Client: Which surface of the target does this nanobody cover?

Consultant: Mainly a helical stretch and the neighbouring strand of a stress responsive alpha/beta barrel protein from Actinomycetes. The structures and binding outcomes here are all computed, not measured.

Client: The target sequence is: MVTHTLVFAFPADMTDEDRAEFFREGSALVLGTGFAETYRHWPHVPLTDAVGQVLAPVFTPSAMAQVECRDFAAMRRLFAHPSLAAFVGRWQSRFPYQAVSVNTGPAQPE

The starting nanobody is: QVQLVESGGGLVQPGRSLRLSCAASGYTGVPFVMAWYRQAPGKQRELVASISIEGETYYADSVKGRFTISRDNGKNTVYLQMNSLKPEDTAVYYCNVELGQYWGQGTQVTVSS

Predicted complex (target, then binder):
Amino acid sequence: MVTHTLVFAFPADMTDEDRAEFFREGSALVLGTGFAETYRHWPHVPLTDAVGQVLAPVFTPSAMAQVECRDFAAMRRLFAHPSLAAFVGRWQSRFPYQAVSVNTGPAQPE
Amino acid sequence: QVQLVESGGGLVQPGRSLRLSCAASGYTGVPFVMAWYRQAPGKQRELVASISIEGETYYADSVKGRFTISRDNGKNTVYLQMNSLKPEDTAVYYCNVELGQYWGQGTQVTVSS
Repeated sequence: MVTHTLVFAFPADMTDEDRAEFFREGSALVLGTGFAETYRHWPHVPLTDAVGQVLAPVFTPSAMAQVECRDFAAMRRLFAHPSLAAFVGRWQSRFPYQAVSVNTGPAQPE
Repeated sequence: QVQLVESGGGLVQPGRSLRLSCAASGYTGVPFVMAWYRQAPGKQRELVASISIEGETYYADSVKGRFTISRDNGKNTVYLQMNSLKPEDTAVYYCNVELGQYWGQGTQVTVSS
């Protein structure tokens, strides 16, 4: 299994209801391709006590998603899928969100 | 520090051609997916064409047979050859890399007699 991890920064006017719609639609599309085994997402939980306020991030995270694929070949097919590209275009038109991602292989045993 | 620089837009008559290009600078490695989107006034941004690092392509139905996407991986550059242009192709065209992580500023294409 290989993992694609996304961290999102949603604009302030994207409500919790809009974010839920985004993840509902996104998970249905991703899983519907047949190239993803799982799709999970979580809201960011800020640790904003005394220490957290002195560390300014490059962007302010809102949520995380993780997609698991069988292998990197399936992940490449997922990334090339036109339905996912269309999803990105539609949601960027409504809410210009930021995202960063990382792709990882199986966890290192040692 | 990733910058996407689009070029090749302009005003042309119906039936004419334009070639858009977009260079990705400051990007580490070779982008896995590069794409062209467009947005007409009052409309949502729509996917026009995409191309993977291995050359797999997609085209919106409205442009199939008229537009060709290609890429030069050595230069991290994507191209859109637009033939047989129609007034309904009028839009701002945006370059995109990595499924929306990086966007260009857009280049205007206007098709009018």

What holds them together?

Consultant: With each chain numbered sequentially, binder Phe32, Val33 and Leu99 gather around target Phe79, while Tyr58 in CDR2 rests on target Pro82. Framework residues, including Tyr37, Arg45 and Trp103, cover the target from Ala85 to Ser93. Each candidate mutates the parent sequence, meaning the best binder so far.

Client: Should I expect p.Phe32Leu + p.Tyr58Asn to leave binding intact, or change it?

Consultant: Change it, for the worse, the prediction says. In CDR1, Leu32 keeps target Phe79 but loses target Arg76, while Asn58 still meets target Pro82. Removing two aromatic rings may thin the packing, though neither mutation can be blamed alone.

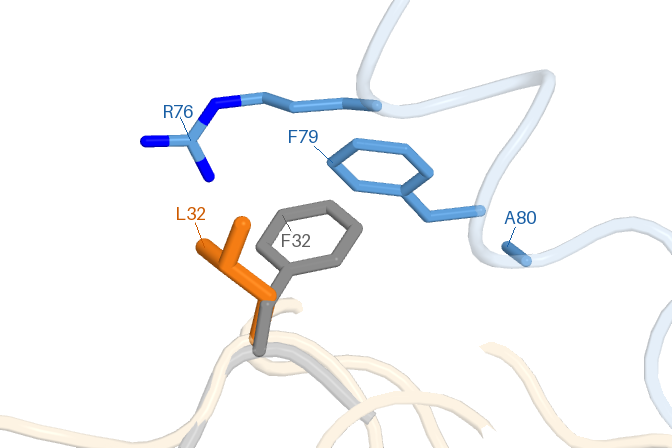
p.Phe32Leu beside target Arg76, Phe79 and Ala80, with the old side chain gray, the new one orange and target residues blue. In every panel, a dashed line is a polar contact in that particular model; the text counts only contacts that most of the models share.

Client: With p.Phe32Leu + p.Gly100Asn, is binding tightened or loosened?

Consultant: Tightened, by the look of the model, and both mutations enter the parent sequence. In CDR3, Gly100 only grazes target Val88 and Gln92, whereas Asn100 lies against target Tyr97 and hydrogen-bonds to it. Leu32 here reaches both target Arg76 and Phe79. Having a side chain at 100 plausibly helps, but the mutations come together.

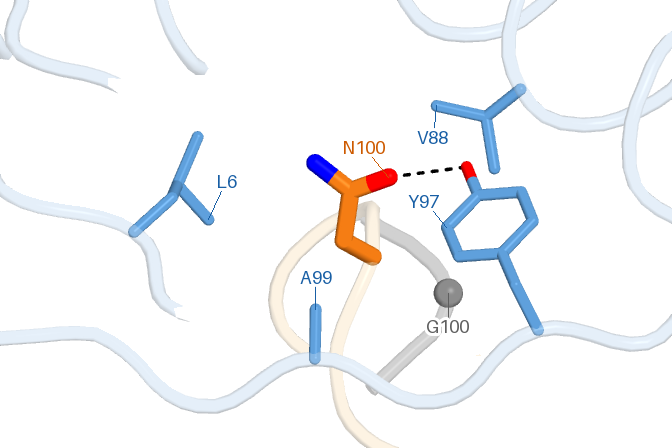
p.Gly100Asn beside target Leu6, Val88, Tyr97 and Ala99.

Client: Gain, loss or no change from p.Tyr58Val + p.Asn100Leu?

Consultant: A large predicted loss. The binder can no longer be placed reliably, so its new contacts are unknown. It gives up a ring on target Pro82 and a polar group by target Tyr97, and either could matter.

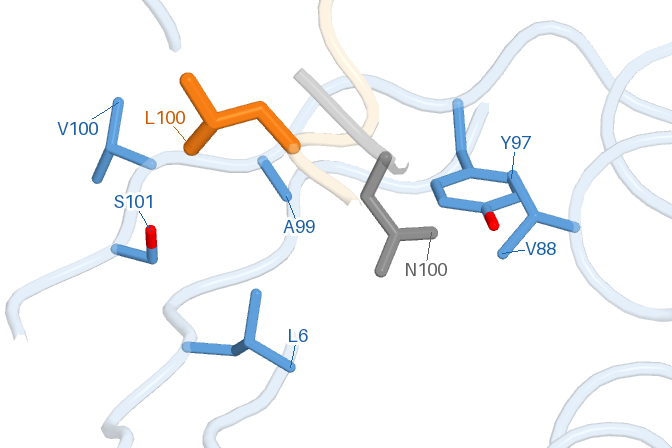
p.Asn100Leu beside target Leu6, Val88, Tyr97 and Ala99.

Client: Does p.Glu54Asp + p.Asn100Gly compromise binding relative to the parent sequence?

Consultant: Yes, it is predicted to. Position 54 in CDR2 makes no lasting contact with either acid in place. Gly100 loses the hydrogen bond and packing with target Tyr97, making it the likelier cause.

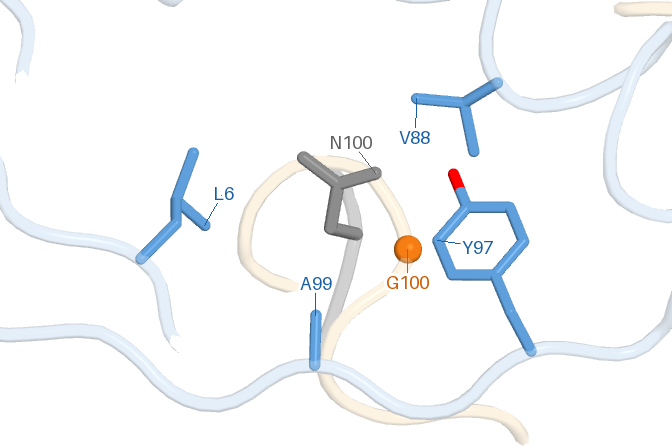
p.Asn100Gly beside target Leu6, Val88, Tyr97 and Ala99.

Client: Does p.Leu32Lys hurt binding?

Consultant: Yes, it hurts computed binding. Lysine touches target Arg76 and Phe79 just as leucine does, so lost contacts don't explain it. A positive charge beside that arginine is probably unwelcome.

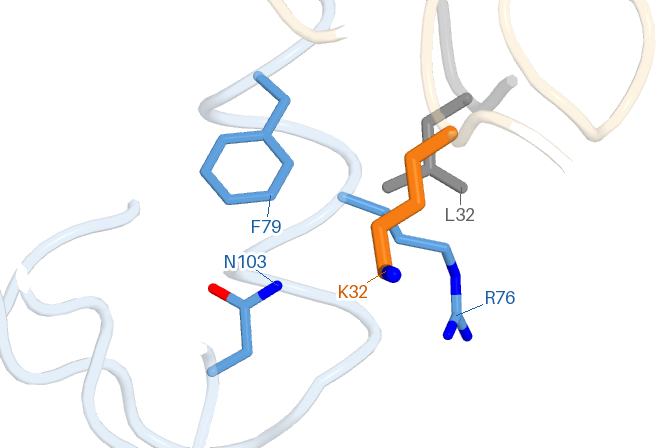
p.Leu32Lys beside target Arg76, Phe79 and Asn103.

Client: Should I expect p.Glu56Asp + p.Asn100Gly to preserve binding, or change it?

Consultant: Expect a change for the worse. Position 56 in CDR2 has no stable contact before or after, while Gly100 again lets go of target Tyr97. Two setbacks sharing glycine suggest it suits this spot poorly, perhaps by leaving CDR3 too flexible.

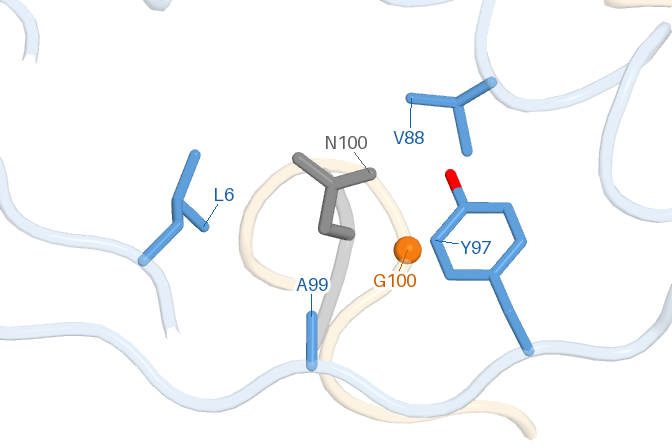
p.Asn100Gly with target Leu6, Val88, Tyr97 and Ala99.

Client: With p.Leu32Phe + p.Val33Ile, is binding tightened or loosened?

Consultant: Tightened, according to the prediction, and both carry forward alongside Asn100. The restored Phe32 keeps target Arg76 and Phe79. Val33 only brushes target Phe79, but isoleucine, one carbon larger, settles against target Ala80. Binder Gln101 also gains a hydrogen bond to the backbone of target Ser101. Fuller hydrophobic coverage of the helix may explain the pair's advantage.

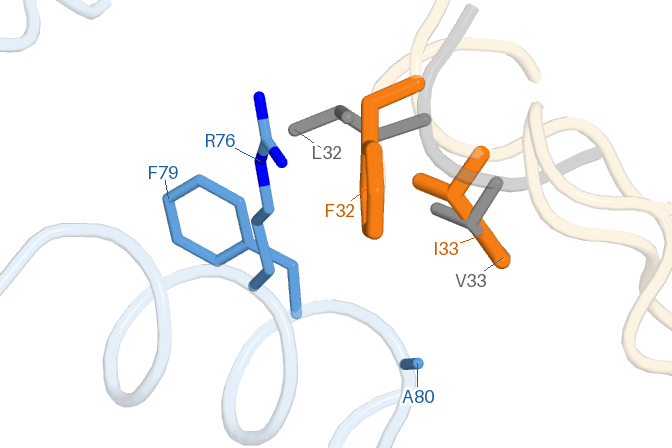
p.Leu32Phe + p.Val33Ile beside target Arg76, Phe79 and Ala80.

Client: Gain, loss or no change from p.Ile33Val + p.Tyr58Trp?

Consultant: A modelled loss. Valine falls short of target Ala80, and binder Gln101 loses its bond to the backbone of target Ser101. Trp58 sits on target Pro82 as tyrosine does, so I suspect the smaller residue at 33, although this pair cannot settle that.

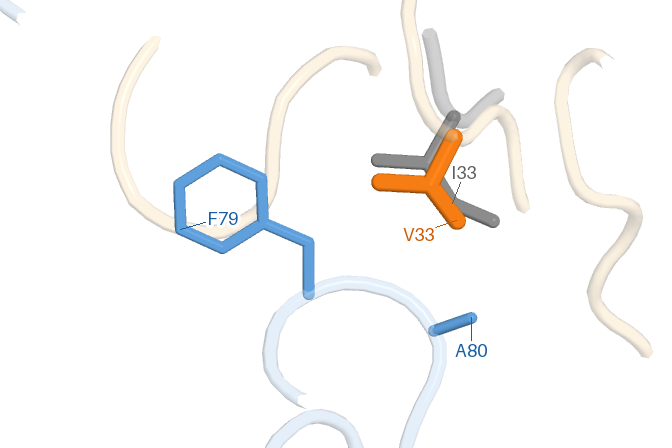
p.Ile33Val beside target Phe79 and Ala80.

Client: Does p.Ile33Leu compromise binding relative to the parent sequence?

Consultant: No, predicted binding about matches it, and Ile33 stays. Leucine leaves target Ala80 and only skims target Phe79, so the alanine contact itself seems dispensable. Hydrophobic bulk, which the two isomers share, may matter more.

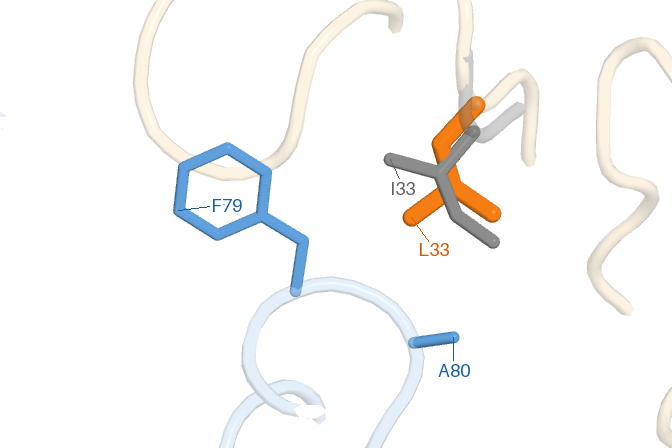
p.Ile33Leu beside target Phe79 and Ala80.

Client: Does p.Ile33Val + p.Leu99Ile hurt binding?

Consultant: Yes, in the model it does. Val33 again misses target Ala80. In CDR3, Leu99 nestles against target Leu84, Ala85 and Val88, and isoleucine trades Ala85 for Phe79. Branching nearer the backbone may fit less well, but valine could account for the loss too.

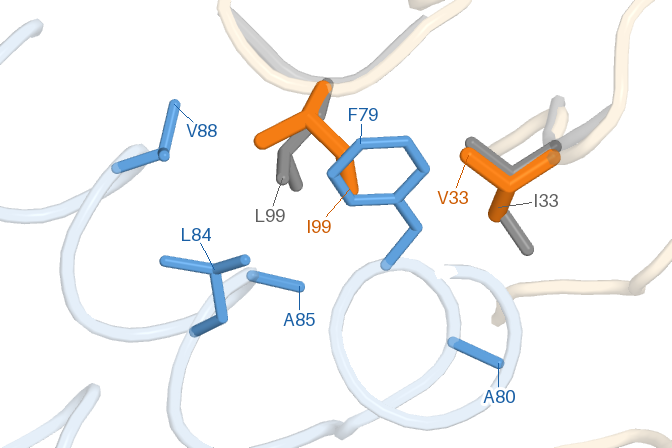
p.Ile33Val + p.Leu99Ile beside target Phe79, Ala80, Leu84, Ala85 and Val88.

Client: Should I expect p.Phe32Leu + p.Leu99Tyr to leave binding intact, or change it?

Consultant: Expect it to become much worse. Leu32 retains target Arg76 and Phe79. Tyr99 keeps leucine's partners and adds packing with target Phe79 and a hydrogen bond to its backbone. However, binder Gln44, Arg45 and Asn100 lose target Arg90, Gly89 and Leu6, respectively. The bulky ring may shift the binder at the expense of those contacts, though Leu32 could contribute.

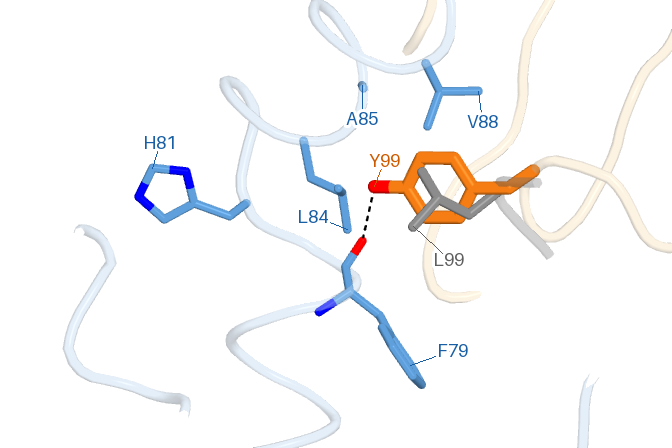
p.Leu99Tyr beside target Phe79, Leu84, Ala85 and Val88.

Client: With p.Asn100Ser, is binding tightened or loosened?

Consultant: Tightened, going by the prediction, so Ser100 joins the parent sequence. Serine gives up target Leu6 and the hydrogen bond to target Tyr97, and hardly reaches target Val88. Binder Gln101 also loses its bonds to target Ser101.

The gains lie elsewhere: binder Phe32 adds target Ala80, binder Gln44 adds target Arg94, and binder Arg45 forms a backbone-to-backbone hydrogen bond with target Arg90. Asparagine's hydrogen bond is apparently unnecessary. My inference is that serine restrains the loop more than glycine while letting the binder seat better than asparagine does.

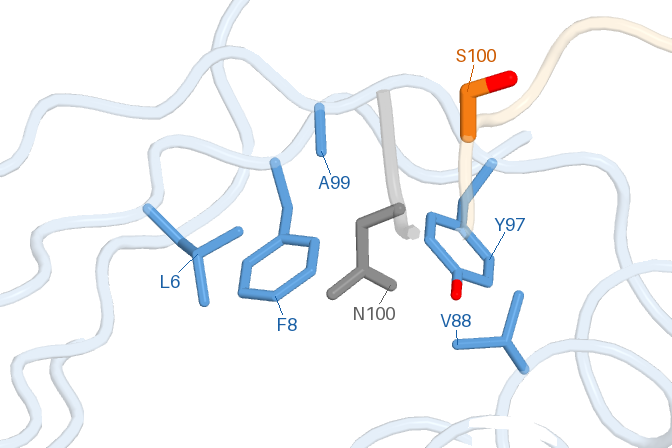
p.Asn100Ser beside target Leu6, Phe8, Val88 and Tyr97.

Client: Gain, loss or no change from p.Phe32Tyr?

Consultant: No real change is predicted, so Phe32 remains. Tyrosine keeps target Arg76 but drops target Phe79 and Ala80. The contacts don't show why that costs so little, though a ring against the arginine may supply much of the benefit.

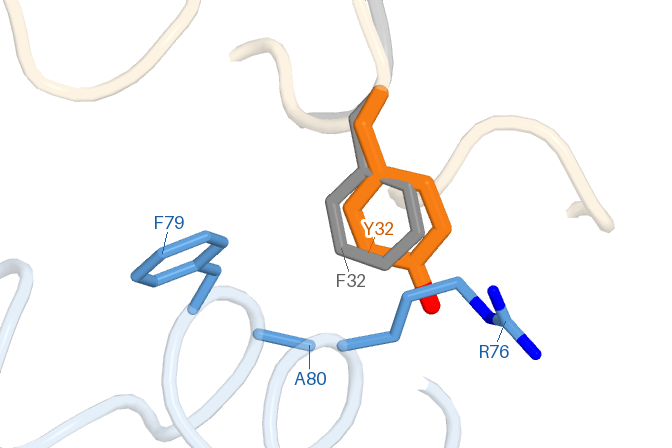
p.Phe32Tyr beside target Arg76, Phe79 and Ala80.

Client: Does p.Phe32Val + p.Tyr58Leu compromise binding relative to the parent sequence?

Consultant: Yes, severely, as modelled. Val32 holds only target Arg76, and Leu58 still touches target Pro82. In the framework, Gln44 loses its packing with target Arg90, and Arg45 with target Gly89 and Ser93. Replacing both rings with smaller side chains seems to unsettle the wider interface, but their shares can't be separated.

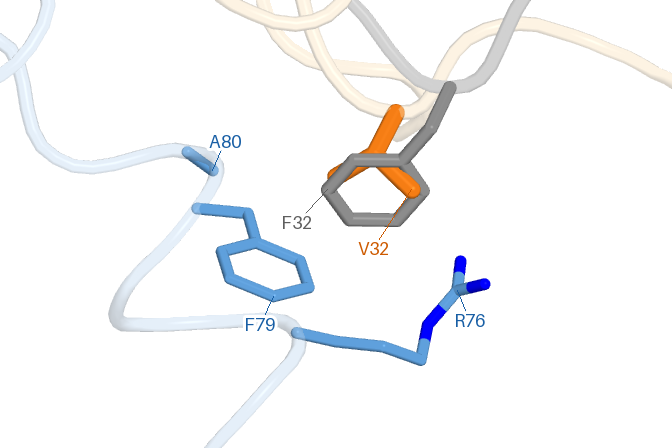
p.Phe32Val beside target Arg76, Phe79 and Ala80.

Client: Does p.Ile33Met + p.Gln101Val hurt binding?

Consultant: No, computed binding is essentially unchanged, and neither is kept. Methionine preserves the contact with target Ala80. In CDR3, Gln101 lies against target Gln98 and hydrogen-bonds to the backbone of target Ala99, whereas valine leans on target Gln92 and Tyr97. New packing may offset the lost bond.

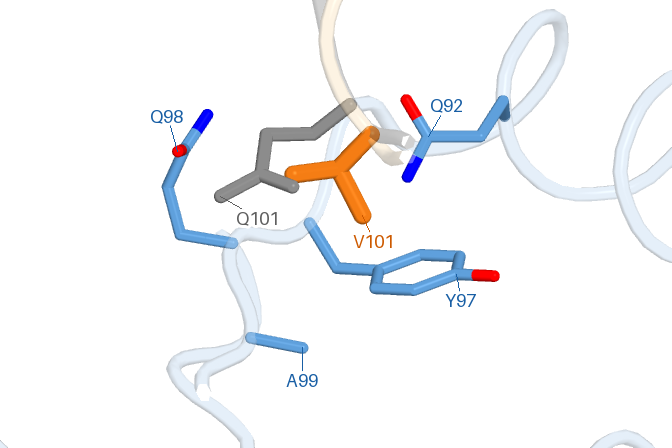
p.Gln101Val beside target Gln92, Tyr97, Gln98 and Ala99.

Client: Should I expect p.Tyr58Trp to leave binding intact, or change it?

Consultant: Leave it intact, the model suggests, and Tyr58 stays. Either ring covers target Pro82, a common pairing of aromatic and proline, although binder Phe32 slips off target Ala80. This points to valine as the problem in p.Ile33Val + p.Tyr58Trp, bearing in mind that the parent sequence now differs at 100.

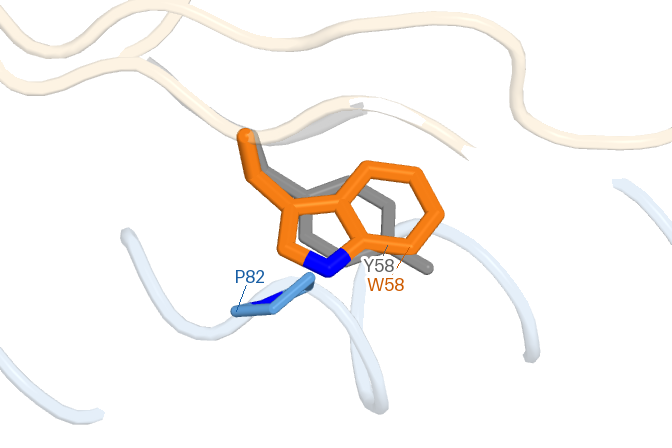
p.Tyr58Trp beside target Pro82.

Client: With p.Ser100Arg, is binding tightened or loosened?

Consultant: Greatly loosened, by the look of the prediction. With no trustworthy bound arrangement, there are no new contacts to read. Serine sits just within reach of target Val88, and a long, charged side chain probably cannot fit that largely nonpolar space.

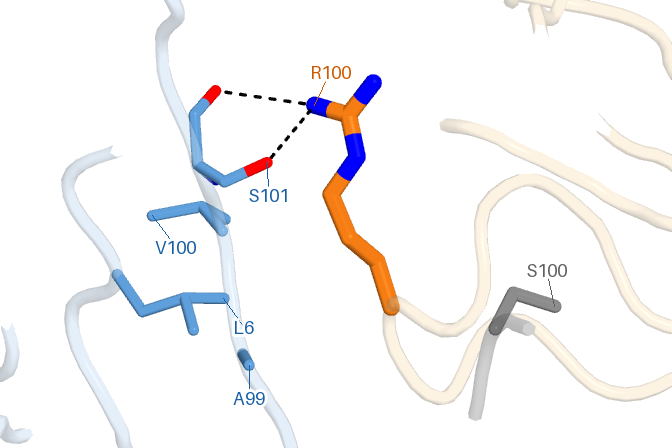
p.Ser100Arg beside target Leu6, Ala99, Val100 and Ser101.

Client: Which design comes out best overall?

Consultant: The one carrying p.Val33Ile + p.Gly100Ser relative to the start. Its predicted binding is far better than the starting nanobody's, and its interface is modelled with confidence. Its sequence is: QVQLVESGGGLVQPGRSLRLSCAASGYTGVPFIMAWYRQAPGKQRELVASISIEGETYYADSVKGRFTISRDNGKNTVYLQMNSLKPEDTAVYYCNVELSQYWGQGTQVTVSS

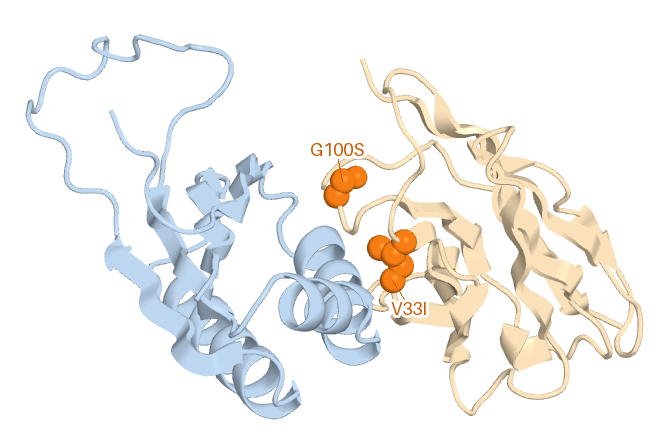
The whole final complex, with the target pale blue, the binder pale orange and the side chains from p.Val33Ile + p.Gly100Ser as orange spheres.

Client: What does this target want from a binder?

Consultant: The predictions favor an aromatic ring at binder position 32, against target Arg76, and a hydrophobic residue larger than valine at 33, near target Phe79 and Ala80. They favor tyrosine or tryptophan at 58 over target Pro82, and keeping Leu99 against target Leu84, Ala85 and Val88. Position 100 does best small and polar, with serine ahead of asparagine, while 101 appears more tolerant. Framework Tyr37, Gln44, Arg45, Leu47 and Trp103 carry much of the remaining contact with the helical surface, though no candidate varies them.

The predictions argue against lysine at 32 and arginine at 100. From paired mutations only, they also discourage glycine or leucine at 100, isoleucine or tyrosine at 99, and removing the rings at 32 and 58 together.